Researcher: What is the starting design, and how does it sit on the target, a Bacteroidota ribosomal-protein-alanine N-acetyltransferase?

Target: MLSLNFTPFPQLRTPRLLLRQLSVSDTNHLYYLRSQPDIMQYILRPLHKNAQETQQYIQMLNDNCAANESVNWAITLQSHPQQLIGTIGYVRMHKEDYRAEVGYLLHHHYHRQGLMHEALQAVLHYGFTTLQLNSVMAITAPANTGSNKTLEKCGFQQEGHLKESNFFEGAYYDSLYWALLARQYRR

Starting minibinder: MSEVDLELEQESPEFREFYRRMKAAVGELLGEESAFSLAKAYFKRLKELKAALGDSDEIDDLLLAQARAAAERMAENRSSRSRRYV

Structure prediction before any mutation:
């Protein structure tokens, strides 16, 4: 079984980014992302209705981290480390399988600048080297071409297209399943 | 002897009792190491609240109930029944 310890919090740095723990001071920036239909269009989760709901979500993420059940980072620019521009993390850990599911979200202003690719590479490095994961997976909507291309650039391979595999708010949605194995990452 | 057992010997009697209660509240939902790590975070919060509001068993009960609710959400999140998109 995978053995995890996220204390102290595993902050990560890239040439342009600081990946740090979320705090209550991130509430307003994260609320903006989690309340916008266009930003959330490919994420099958209810929009946040108010900032208090976002603050509770941040507490949930930090409780999960304290329990070593998952780990999530605020994405910030090193030049503006107090301003959350997105989130990335291992949102589900399958400890008996040495496998984790990655999830992420980025403010649209920062799309197409290689920032998510840069963040994902740092998180994958941490996952395969520090956490000793055997595989990382992701689930996307077929229409989310930006995320699909980011996963491909990081070396993920599509392993499935499950038709109408999710029911959400009265509609059915397809899922693409992606995976990256440790032996493929080290290649 | 587990790593948790060794670390408990270094903790205060108050923390050890709080951990026993946390383990009872969340033990079936979380593994021993996860419950221990969560107990350390919640114990810090417990001490801060008691310093601010006074020593009351109601504060302990409230925090343990919150920890149970958090553990239930963690167990649900590990379920493969729900798909999540990125």
């Amino acid at each position: 079984m995978l053995s995890l310890n996220f204390t102290p919090f595993p902050q990560l740095r890239t040439p342009r980014l600081l990946l740090r723990q979320l705090s209550v001071s991130d509430t307003n920036h994260l609320y903006y992302l989690r309340s916008q239909p266009d930003i959330m269009q490919y994420i099958l989760r209810p929009l946040h209705k108010n900032a208090q709901e976002t603050q509770q979500y941040i507490q949930m993420l930090n409780d999960n981290c304290a329990a070593n059940e998952s780990v999530n980072w605020a994405i910030t620019l090193q030049s503006h480390p107090q301003q959350l521009i997105g989130t990335i993390g291992y949102v589900r850990m399958h400890k008996e399988d040495y496998r984790a599911e990655v999830g992420y979200l980025l403010h649209h202003h920062y799309h197409r600048q290689g920032l998510m690719h840069e963040a994902l590479q740092a998180v994958l490095h941490y996952g395969f080297t520090t956490l000793q994961l055997n595989s990382v997976m992701a689930i996307t909507a077929p229409a989310n071409t930006g995320s699909n291309k980011t996963l491909e650039k990081c070396g993920f391979q599509q392993e499935g297209h499950l038709k109408e595999s999710n029911f959400f708010e009265g509609a059915y949605y397809d899922s693409l399943y992606w995976a990256l194995l440790a032996r493929q990452y080290r290649r | 002897m587990s790593e948790v057992d060794l670390e408990l010997e270094q903790e205060s009697p108050e923390f050890r009792e709080f951990y026993r209660r946390m383990k009872a509240a969340v033990g079936e939902l979380l593994g021993e190491e996860s419950a221990f790590s969560l107990a350390k975070a919640y114990f810090k919060r417990l001490k801060e609240l008691k310093a601010a509001l006074g020593d009351s068993d109601e504060i302990d009960d409230l925090l343990l109930a919150q920890a149970r609710a958090a553990a239930e959400r963690m167990a649900e999140n590990r379920s493969s029944r729900s798909r999540r998109y990125v």

Modeller: All structures and outcomes here are computed, not measured. The binder's third and fourth helices meet the target's helical stretch around Asp63 and Ala67. Its tail reaches the target's strands, with binder Tyr85 in a pocket lined by target Leu44, Thr140, Ala141 and Ser175.

Researcher: What does the first trial, Y85R, do?

Modeller: It gives a predicted gain and becomes the baseline. Binder Arg85 leaves the pocket and forms backbone hydrogen bonds with target Tyr104 and Ile139, while binder Arg84 moves in. This rearrangement may outweigh the new arginine's proximity to the positive target Arg45 and Arg92.

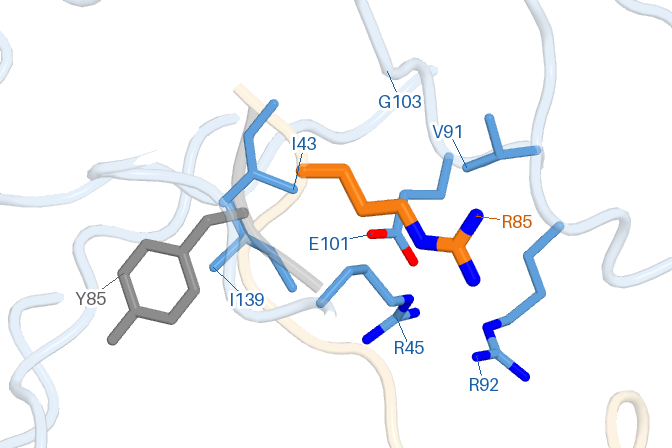
Y85R near target Arg45, Arg92 and Ile139, with the old side chain gray, the new one orange and target residues blue. Dashes in these pictures mark polar contacts in a single prediction; the discussion ignores those that don't recur across predictions.

Researcher: What about R73F in helix four, with R84Y in the tail?

Modeller: Predicted affinity rises, and both carry forward. Binder Arg73 only grazed target Met60, whereas phenylalanine packs against target Tyr57, Met60 and Asn64, a largely nonpolar patch suited to a ring. Binder Tyr84 gives up the pocket and just brushes target Ile43. Neither mutation is tested alone.

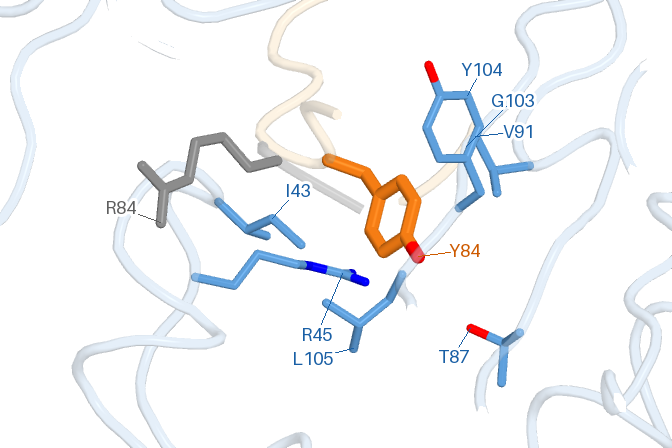
R84Y near target Ile43, Arg45 and Val91, with the old binder overlaid on the new pose.

Researcher: And A69V in helix four, with S79Y in the tail?

Modeller: The calculation disfavors the pair. Neither new side chain holds a steady target contact, and binder Phe73 loses target Tyr57. Branched valine may disturb the helix, though the tyrosine could also be responsible.

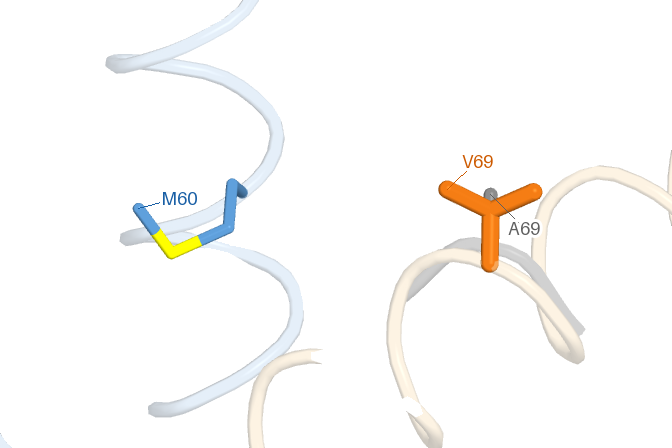
A69V beside target Met60.

Researcher: How does N77L fare, further along that helix?

Modeller: Predicted affinity falls sharply, and no reliable binding arrangement emerges. Binder Asn77 hydrogen-bonds to the backbone of target Val91. Leucine's side chain cannot, which suggests polarity matters here.

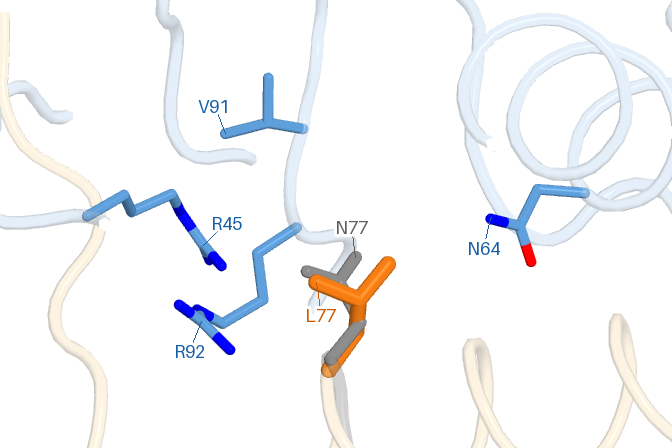
N77L near target Val91 and Arg92.

Researcher: What happens with S34K in helix three?

Modeller: It brings a large predicted loss, leaving the binder's placement uncertain. Binder Ser34 hydrogen-bonds to target Glu69 and the backbone of target Ala67. Lysine is probably too long for that close fit, despite the attractive negative charge nearby.

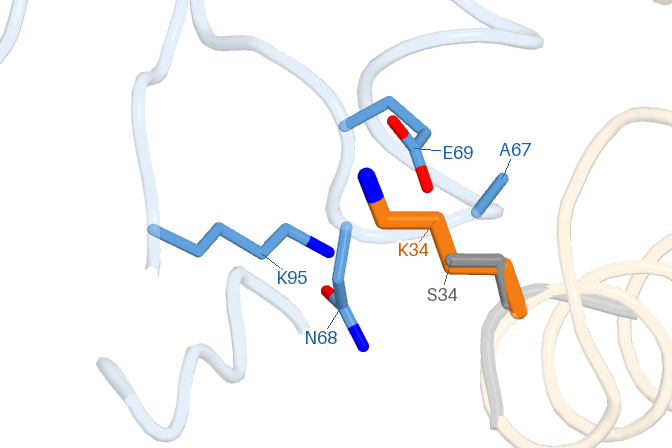
S34K overlaid on the earlier pose, near target Ala67, Glu69 and Lys95.

Researcher: And two leucines, R45L and A69L?

Modeller: They are strongly disfavored by the calculation, with no convincing complex. Binder Arg45's salt bridge to target Asp63 is impossible for leucine, and binder Ala69, which skimmed target Met60, grows bulkier. Either could be costly.

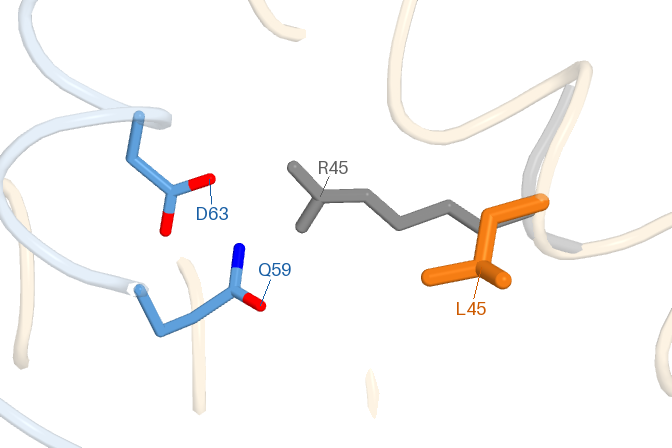
R45L overlaid on the earlier pose, near target Gln59 and Asp63.

Researcher: What does N77Q do alongside R81D in the tail?

Modeller: Predicted affinity is about level, so the baseline stays. Binder Gln77 loses the hydrogen bond to target Val91 but remains close, and binder Asp81 lightly touches target Arg92. Binder Arg83 gains a bond to target Phe167's backbone. The Val91 bond thus seems dispensable here, perhaps through compensation.

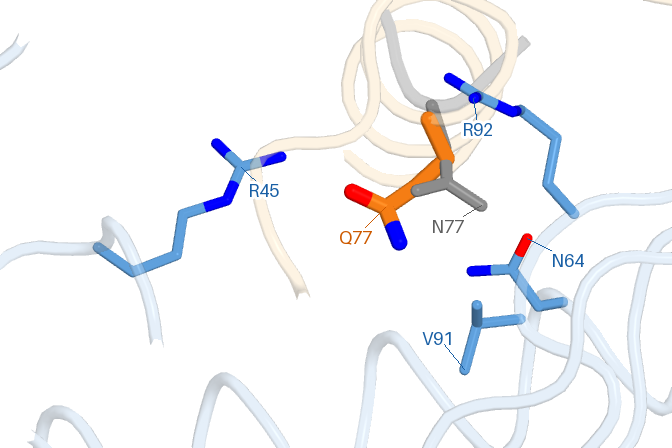
N77Q near target Arg45, Val91 and Arg92.

Researcher: What about R83K and R85Q, both in the tail?

Modeller: The calculation is essentially indifferent, and neither is kept. Binder Lys83 rests against target Arg45, as arginine did. Binder Arg85 is only loosely engaged in this baseline, while glutamine packs into the pocket and hydrogen-bonds to target Ser175. Those added contacts yield no net benefit.

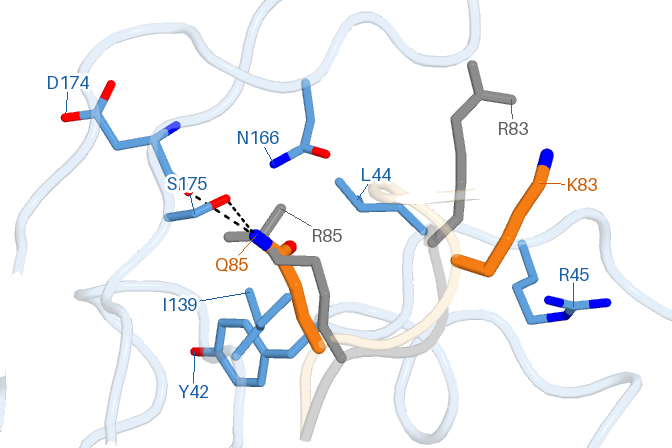
R83K and R85Q near target Arg45, Ile139 and Ser175.

Researcher: And N77A with R83H?

Modeller: The predicted loss is large. Binder Ala77 bonds to target Arg92 through its backbone but loses the Val91 bond. Binder residue 83 moves from target Arg45 to Ile139, and binder Phe73 loses target Asn64. This fits a preference for an amide at 77, though histidine may contribute.

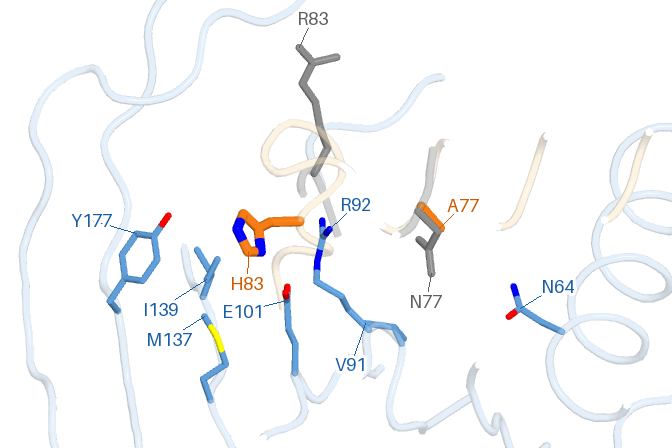
N77A and R83H near target Val91, Arg92 and Ile139.

Researcher: What does S34Y do?

Modeller: Predicted affinity drops steeply. Tyrosine hydrogen-bonds to target Asn64 in place of serine's partners, and the binder shifts. Binder Ser37 loses target Asn68, and binder Leu38 loses target Ala67. The ring's bulk apparently displaces the helix.

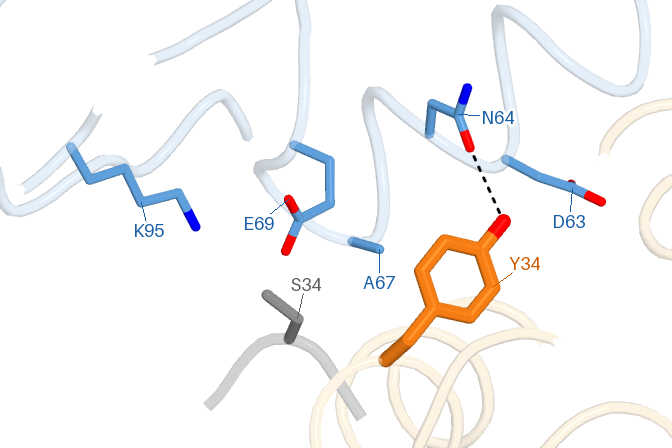
S34Y near target Asn64, Ala67 and Glu69.

Researcher: And S82T in the tail?

Modeller: There is no appreciable predicted change, and it is not retained. Binder Ser82 only grazed target Asn166, while threonine bonds to target Arg92 through its backbone. This similar side chain seems easily accommodated.

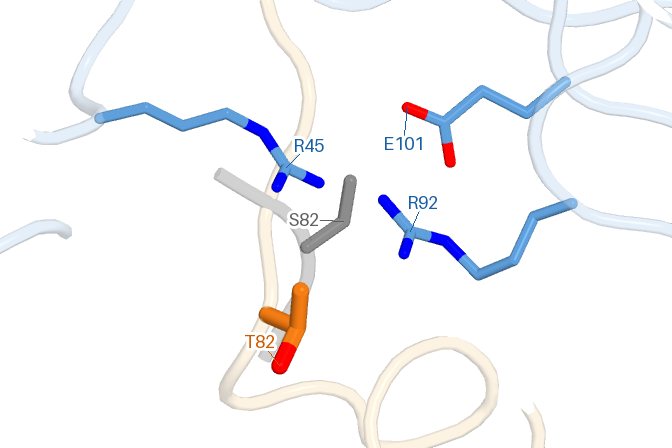
S82T near target Arg45, Arg92 and Glu101.

Researcher: What if S82T comes with M74R in helix four?

Modeller: The calculation strongly disfavors that and finds no dependable placement. Binder Met74 packs among target Asp63, Asn64, Ala67 and Glu69. Since S82T alone is neutral, arginine is the likely cause: the site seems to need snug packing despite its acidic neighbours.

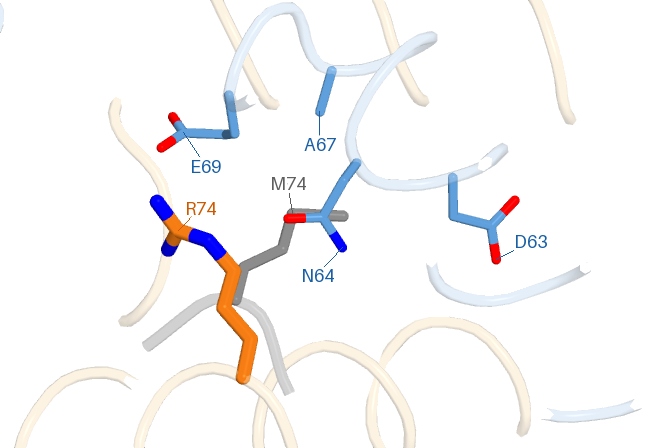
M74R overlaid on the earlier pose, among target Asp63, Asn64, Ala67 and Glu69.

Researcher: How about S34R with R83A?

Modeller: Predicted affinity falls heavily, and the complex is unresolved. Binder Ser34 is replaced by a long side chain, and binder Arg83, which lay against target Arg45, is cut short. Crowding at 34 would match the lysine and tyrosine results, but alanine's share is unknown.

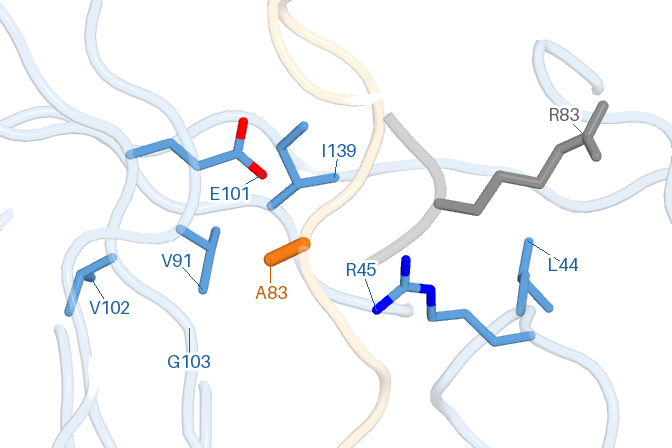
R83A overlaid on the earlier pose, near target Arg45, Val91 and Ile139.

Researcher: What about G31R, in the loop before helix three, with R85Y?

Modeller: The pair is favored by the calculation and becomes the baseline. Binder residue 31 has no steady target contact before or after. Binder Tyr85 fills the pocket arginine only skirted, hydrogen-bonding to target Asn166, Ser175 and the Asp174 backbone. Binder Ser82 and Arg83 also gain bonds to target Arg45. Tyrosine plausibly helps now that binder Arg84 no longer competes for the pocket, but its effect is not isolated.

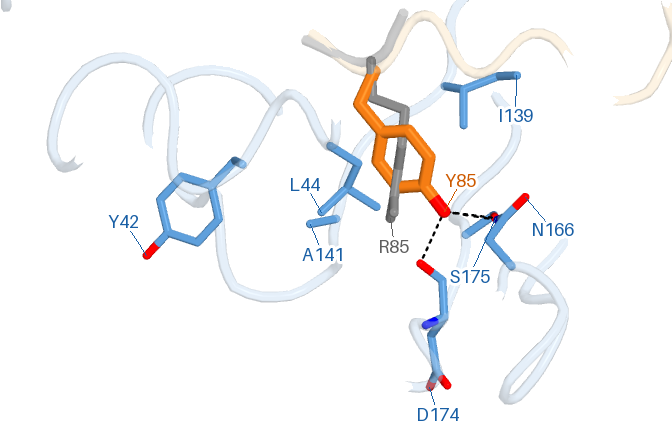
R85Y among target Leu44, Ile139, Asn166 and Ser175.

Researcher: And S82R with Y85R?

Modeller: That is a predicted loss, so the baseline stands. Binder Arg82 trades serine's hydrogen bonds to target Arg45 and Arg92 for a salt bridge with target Glu101. Binder Arg85 only brushes target Ile43 and Ile139, and binder Phe73 loses target Tyr57. The salt bridge apparently cannot offset those losses.

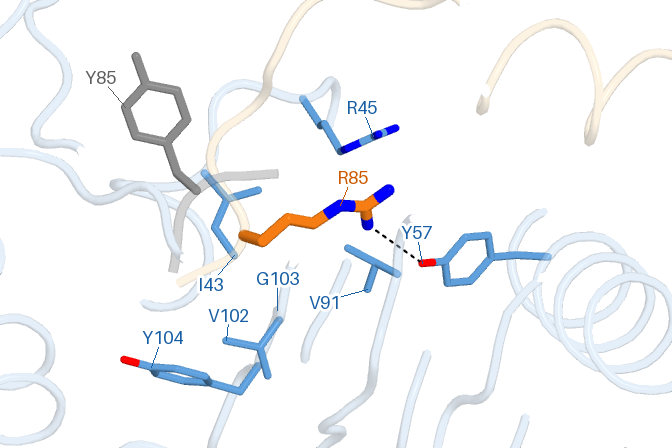
Y85R near target Ile43, Arg45 and Tyr104.

Researcher: Which design is best overall?

Modeller: The one carrying G31R, R73F and R84Y, with Tyr85 restored. It shows a large predicted gain over the start, and its interface is modelled confidently.

Final design: MSEVDLELEQESPEFREFYRRMKAAVGELLREESAFSLAKAYFKRLKELKAALGDSDEIDDLLLAQARAAAEFMAENRSSRSRYYV

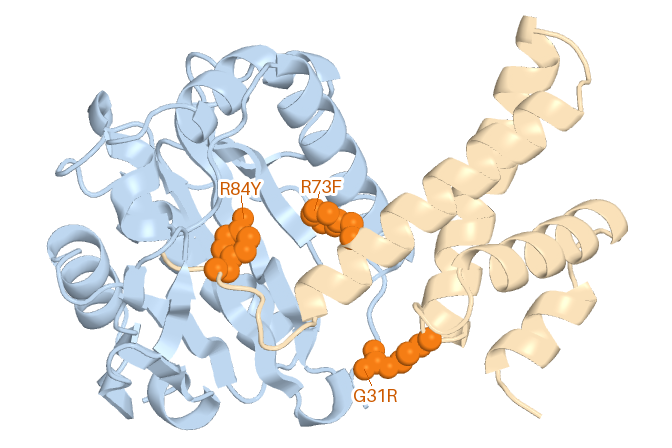
The final complex, target pale blue and binder pale orange, with side chains that differ from the start as orange spheres.

Researcher: What does this target want from a binder?

Modeller: On the binder's helices, the predictions favor a small hydrogen-bonding serine at 34 beside target Ala67 and Glu69, methionine packing at 74, and an amide at 77 near target Val91. The best design also sets Phe73 against target Tyr57 and Met60, and engages target Asp63 with Tyr42 and target Glu69 with Arg78.

In the binder's tail, they favor tyrosine in the pocket at 85 when 84 is also tyrosine; with arginine at 84, arginine does better at 85. Binder Val86 pairs its backbone with target Ile139 throughout the comparison of start and finish.

They disfavor bulk at binder position 34, arginine at 74 and nonpolar replacements at 77. Enlarging binder Ala69 or replacing binder Arg45 also looks risky, though those changes only appear in pairs.